A minibinder for a nucleotidyltransferase domain-containing protein

The target was a nucleotidyltransferase domain-containing protein from an Alphaproteobacteria bacterium.

Target sequence: MHTISEPFEAARFAASVVRRHIPDPSYKVFLFGSRADGSAHERSDIDIGIEGPAPVASAILAAIEDDLEEAPTLYSFDFVDFSRLPEKVRQVAQTRTSL

Starting binder sequence: SELRERLVEIMERIFELFFEWFYELLSAIVEAIKEAARAEGDPEEEEEEEDEEAERIKIWLSFMFYKLMRRVRRAIRRRLFRRA

All structures and binding effects here were predicted rather than measured, so experiments might disagree.

The first mutant put lysine in place of Arg77, on the second helix of a starting binder that could not be placed reliably on the target. The prediction was no gain, no loss. The substitution kept the positive charge and left the placement uncertain, and the starting design remained the template for further changes.

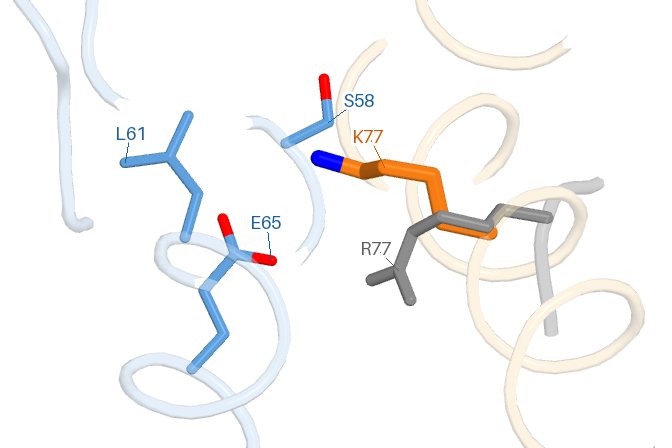
Lysine (orange) in place of binder Arg77 (gray), with the old binder laid onto the new pose beside target Ser58, Leu61 and Glu65 (blue). Throughout, dashed lines are the polar contacts of just the one model drawn; a bond that most other predictions lack is treated as absent in the text.

Next came arginine in place of Phe15 on the first helix, with glycine in place of Ile59 and tyrosine in place of Arg74 on the second, all without known partners. Taken together, they appeared to disfavor predicted binding. No dependable pose emerged to explain why, and they were dropped.

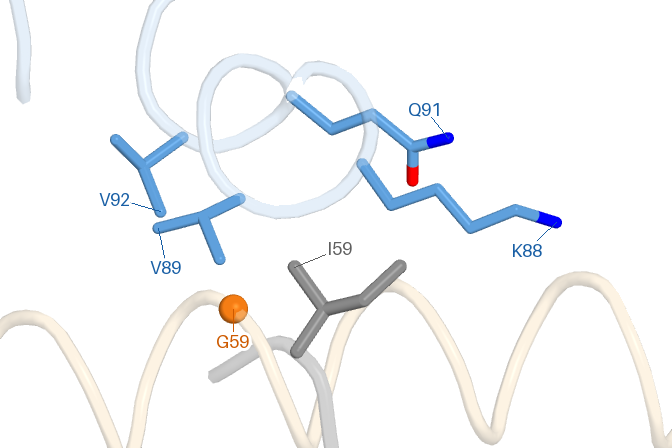
Glycine in place of binder Ile59, with target Lys88, Val89, Gln91 and Val92.

Tryptophan was then tried alone in place of Ile59. Per the model, it appeared to be neutral. A larger hydrophobic side chain here did not settle the binder's position.

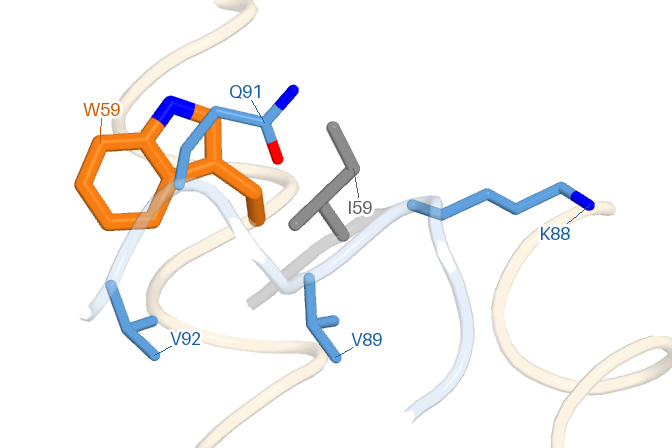
Tryptophan in place of binder Ile59, with target Lys88, Val89, Gln91 and Val92.

Lysine in place of Glu16 on the first helix was combined with leucine in place of Glu55 and arginine in place of Lys67 on the second. This mutant was predicted to bind about as well as the template. Despite the added net positive charge, its contacts stayed unresolved.

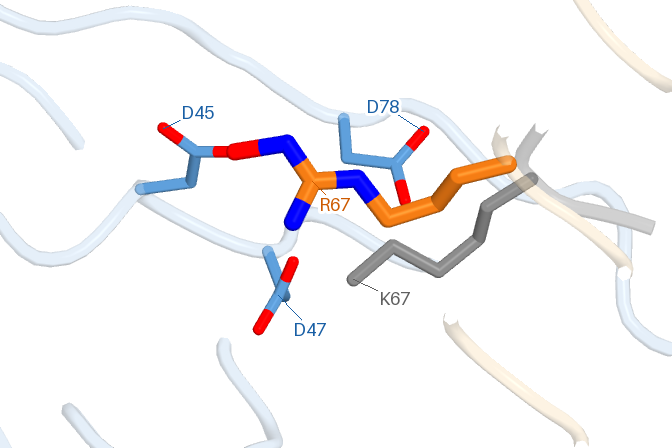
Arginine in place of binder Lys67, with target Asp45, Asp47 and Asp78.

Histidine went in place of Phe63, midway along the second helix. Taken on its own, it appeared binding-neutral in the model. The more polar ring left the pose just as doubtful.

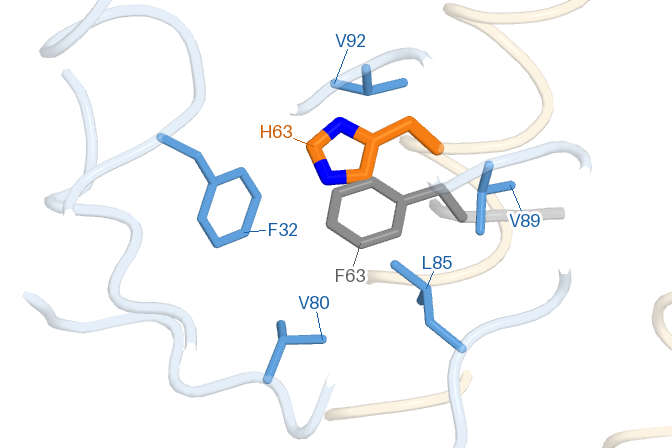
Histidine in place of binder Phe63, with target Phe32, Val80, Leu85, Val89 and Val92.

Another mutant carried alanine in place of Glu12 on the first helix, with isoleucine in place of Phe63 and phenylalanine in place of Arg70 on the second. Per the prediction, the set appeared neutral. Trading two charges for nonpolar groups gave no trustworthy pose, and the starting design was kept.

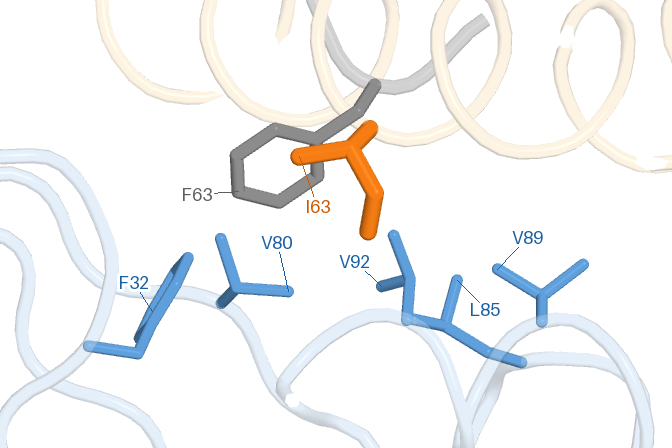
Isoleucine in place of binder Phe63, with target Phe32, Val80, Leu85, Val89 and Val92.

Aspartate in place of Glu55 shortened an acidic side chain on the second helix, whose contacts were unknown. This mutant was a keeper, predicted to bind better, and became the template. The binder now took a defined position, yet Asp55 had no lasting contact with the target. Its effect may have been indirect, since the contacts did not explain it.

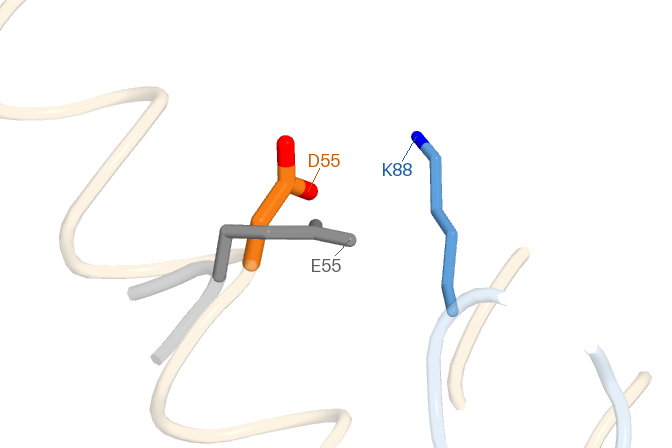
Aspartate in place of binder Glu55, with target Lys88.

The next mutant put aspartate in place of Glu9, histidine in place of Glu16 and isoleucine in place of Tyr66. Glu9 had no regular partner, Glu16 formed a salt bridge with target Arg84, and Tyr66, on the second helix, rested against target Val80 and Leu85. Taken together, the substitutions appeared to disfavor predicted binding strongly. The pose became uncertain again, plausibly because a charge pair and a broad aromatic surface were lost at once.

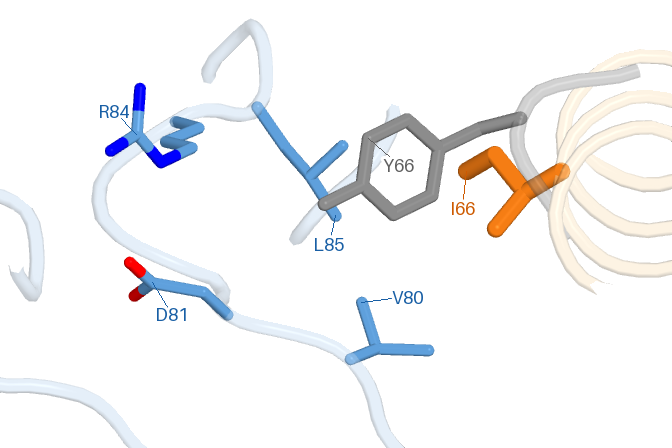
Isoleucine in place of binder Tyr66, with target Val80, Asp81, Arg84 and Leu85.

Proline was tried in place of Glu16, the partner of target Arg84. Per the model, it appeared to compromise binding, and the binder could no longer be placed reliably. Proline cannot form that salt bridge and also lacks the backbone hydrogen a helix uses for bonding, so either could have been responsible.

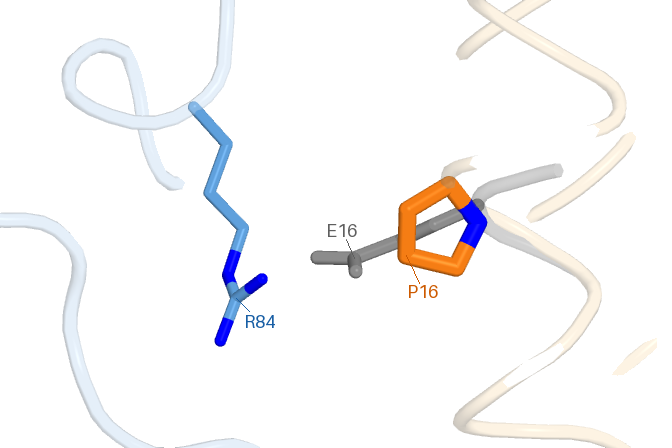
Proline in place of binder Glu16, with target Arg84.

Tryptophan went in place of Phe19, a first-helix residue lying against target Pro86. The Trp19 mutant was predicted to bind better and became the template. The new ring covered target Leu85 as well as Pro86, and binder Phe63 gained contact with target Phe82. The larger indole probably fitted this nonpolar stretch of loop more fully.

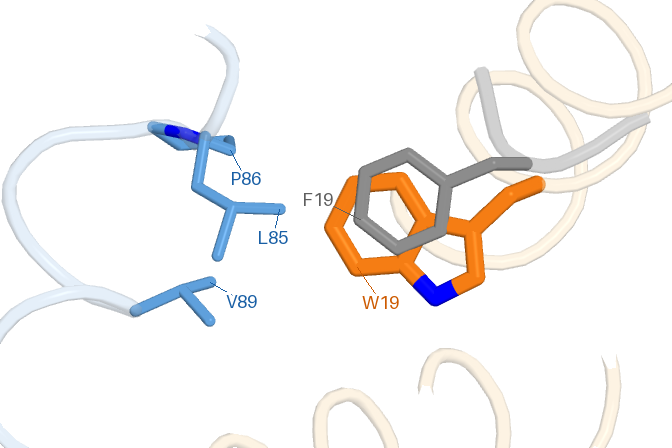
Tryptophan in place of binder Phe19, with target Leu85, Pro86 and Val89.

Tyrosine was put in place of Arg74, which leaned on target Glu65 and formed a salt bridge with target Glu69. Taken on its own, it appeared to disfavor predicted binding. Tyr74 still touched Glu69, while binder Tyr66 reached target Arg84 and binder Arg70 hydrogen-bonded to the backbone of target Phe79. These additions apparently did not repay the loss of a positive charge facing an acidic helix.

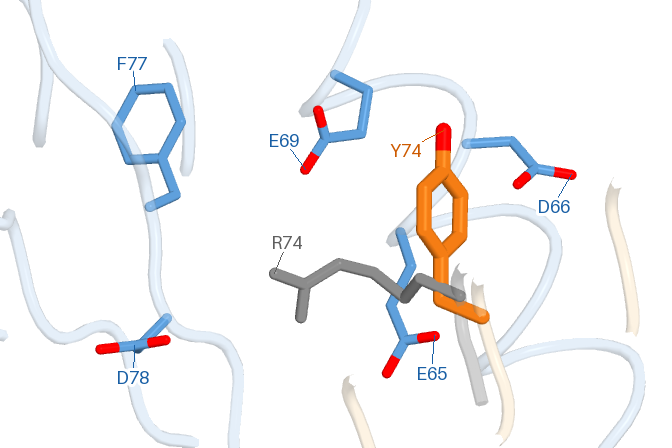
Tyrosine in place of binder Arg74, with target Glu65, Asp66, Glu69, Phe77 and Asp78.

Valine in place of Ala37 came with glutamate in place of Asp55 and methionine in place of Arg70. Only Arg70 had engaged the target steadily, pairing with its Glu65 while lying near its like-charged Arg84. This mutant was predicted to bind worse and was dropped. Met70 had no lasting partner and Glu55 only grazed target Lys88. Binder Arg73 took up a bridge to target Glu65, but binder Arg74 lost its bridge to target Glu69. The rearranged charge pairs or the reversal at position 55 could have contributed.

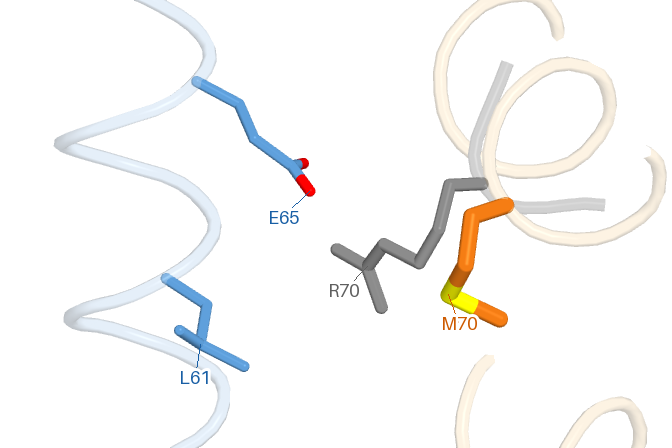
Methionine in place of binder Arg70, with target Leu61 and Glu65.

Histidine went in place of Arg71, which reached from the second helix to form salt bridges with target Asp45 and Asp78. Per the prediction, it appeared to compromise binding. His71 made only a hydrogen bond to Asp78. Being shorter and mostly uncharged, histidine probably could not serve both carboxylates.

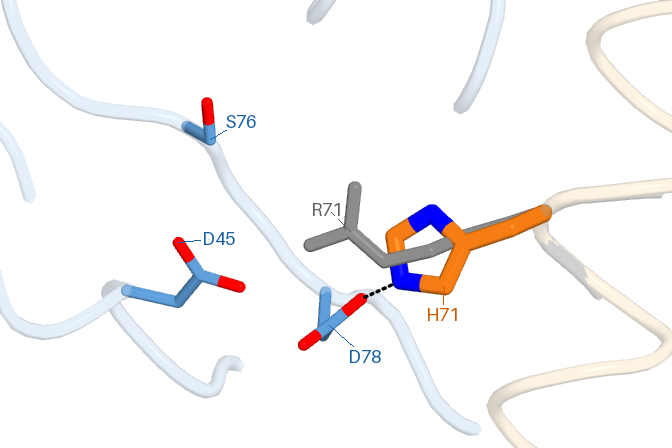
Histidine in place of binder Arg71, with target Asp45, Ser76 and Asp78.

Leucine in place of Tyr23 was joined by glutamate in place of Arg71 and tyrosine in place of Arg74. Tyr23, on the first helix, had covered target Pro86 and Val89, and the arginines had paired with target Asp45, Asp78 and Glu69. Taken as a set, the substitutions appeared to disfavor modelled binding strongly. No reliable pose remained. Lost salt bridges and an acid facing acids were likely causes, though the share of Leu23 was unknown.

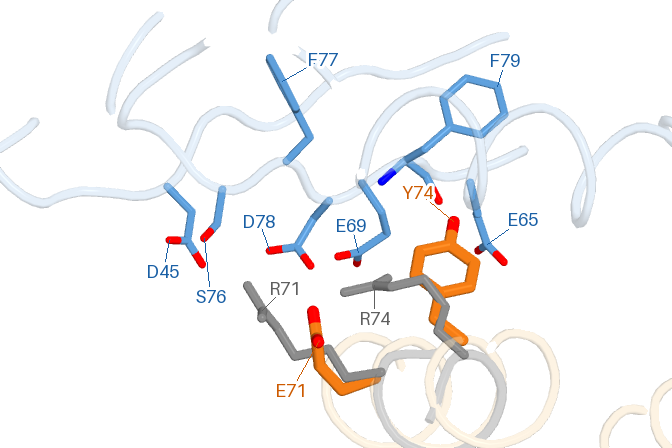
Tyrosine in place of binder Arg74 and glutamate in place of Arg71, laid onto the earlier pose with target Asp45, Glu65, Glu69 and Asp78.

The following mutant had isoleucine in place of Glu9, valine in place of Lys67 and lysine in place of Arg71. Glu9 was unengaged, Lys67 paired with target Asp47 and Asp78 and lay along target Val80, and Arg71 bridged target Asp45 and Asp78. It was dropped, with binding predicted to be worse. Ile9 found no partner, Val67 merely brushed Asp78 and Val80, and Lys71 bridged only Asp78. Thinner pairing with this acidic patch was the likely cost.

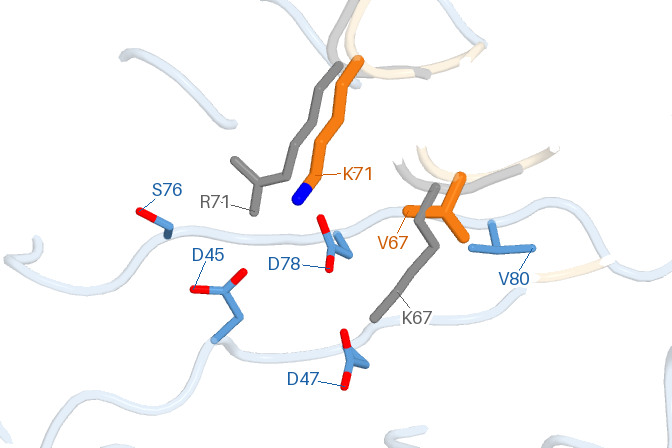
Valine in place of binder Lys67 and lysine in place of Arg71, with target Asp45, Asp47, Asp78 and Val80.

Leucine in place of Val8 accompanied glycine in place of Ile59 and leucine in place of Phe63. Val8 had grazed target Ala62, Ile59 had met target Lys88 and Val89, and Phe63 had nestled among target Phe32, Val80, Phe82, Leu85, Val89 and Val92. Taken together, they appeared binding-neutral in the model, and the template stood. Leu8 lost contact and Gly59 kept little, but Leu63 retained target Val80, Phe82, Val89 and Val92. Binder Asp55 and Lys58 now met target Lys88, the aspartate through a salt bridge, which may have offset the losses.

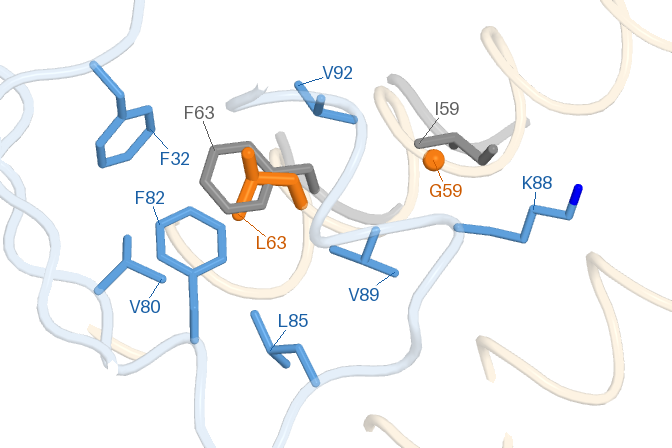
Leucine in place of binder Phe63 and glycine in place of Ile59, with target Phe32, Val80, Phe82, Leu85, Lys88, Val89 and Val92.

Then came leucine in place of Met11, phenylalanine in place of Trp19 and glutamate in place of Leu68. Only Trp19 had steady partners, target Leu85 and Pro86. Per the model, the set appeared to compromise binding severely. Phe19 kept just Pro86, and the other two stayed off the target. A charge at position 68 may also have disturbed packing between the binder's helices, which the interface contacts could not show.

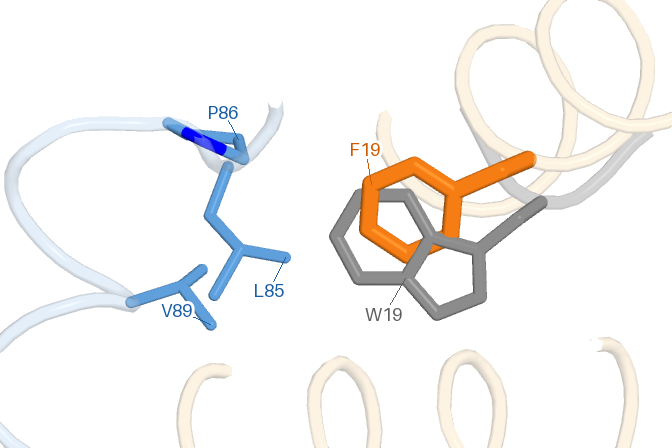
Phenylalanine in place of binder Trp19, with target Leu85, Pro86 and Val89.

Aspartate in place of Glu12 was combined with serine in place of Pro43 and glutamine in place of Ala84. Glu12 had touched target Ser58 while sitting near the like charge of target Glu65, and the other two lay in loops without steady target contact. This mutant was a keeper, predicted to bind better, and became the template. Asp12 hydrogen-bonded to Ser58 and formed a salt bridge with target Arg84. Binder Arg77 gained a hydrogen bond to the backbone of target Ala62, although binder Arg73 came close to the positive target Arg84. Ser43 and Gln84 stayed unengaged. Trading repulsion for attraction at position 12 was a plausible reason, but no mutant isolated it.

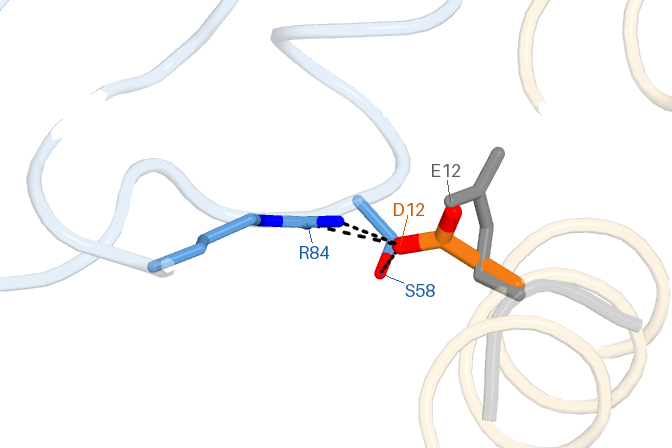
Aspartate in place of binder Glu12, with target Ser58 and Arg84.

Arginine went in place of Glu9, phenylalanine in place of Trp19 and histidine in place of Arg71. In this template Glu9 touched target Ser58, Trp19 covered target Leu85 and Pro86, and Arg71 bridged target Asp45 and Asp78. Taken together, the substitutions appeared to disfavor predicted binding strongly. Arg9 had no steady partner, Phe19 met only Pro86, and His71 scarcely reached Asp78. Target Arg84 lost its bridge to binder Asp12 and its packing with binder Glu16, and binder Phe63 left target Phe82, suggesting a widespread loosening.

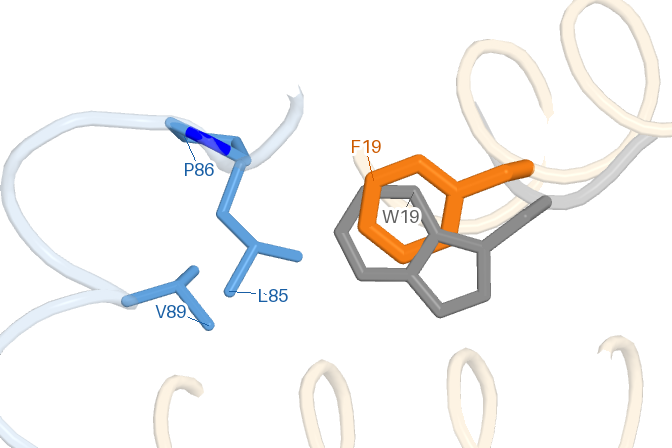
Phenylalanine in place of binder Trp19, with target Leu85, Pro86 and Val89.

The best design carried Asp12, Trp19, Ser43, Asp55 and Gln84. It had a confidently modelled interface and was predicted to bind far better than the start.

Final binder sequence: SELRERLVEIMDRIFELFWEWFYELLSAIVEAIKEAARAEGDSEEEEEEEDEEADRIKIWLSFMFYKLMRRVRRAIRRRLFRRQ

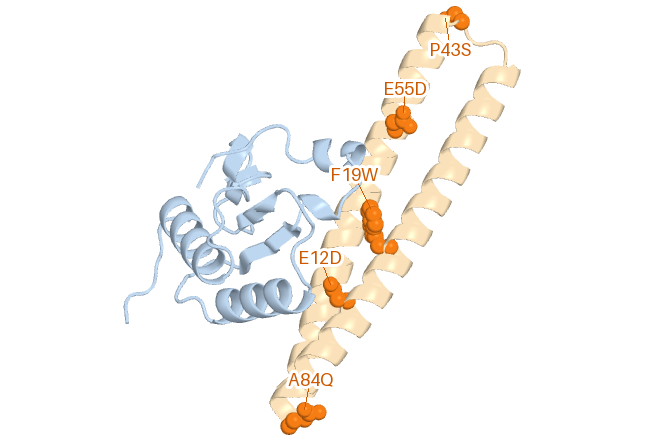
The whole final complex, with the target pale blue, the binder pale orange and side chains that differ from the start as orange spheres.

The predictions favored a hydrophobic center flanked by complementary charges. Binder Trp19, Tyr23, Ile59, Phe63 and Tyr66 covered the nonpolar surface around target Val80, Phe82, Leu85, Pro86 and Val89. Tryptophan was preferred to phenylalanine at position 19, whereas smaller residues at 59 and 63 were tolerated in one combination.

Along the second helix, they favored long, positive side chains: binder Lys67 and Arg71 for the patch of target Asp45, Asp47 and Asp78, and binder Arg70, Arg74, Arg77 and Arg78 for target Glu65, Asp66, Glu69 and Glu70. Single substitutions supported this most directly at 71 and 74. On the first helix, acidic Asp12 and Glu16 suited target Arg84. Aspartate was also favored over glutamate at binder position 55, though no contact explained why.

The changes to avoid, by these predictions, were proline at binder position 16, histidine at 71 and tyrosine at 74. Combinations that stripped or reversed the charges facing the target's acids, or that gave up Trp19, also fared worse.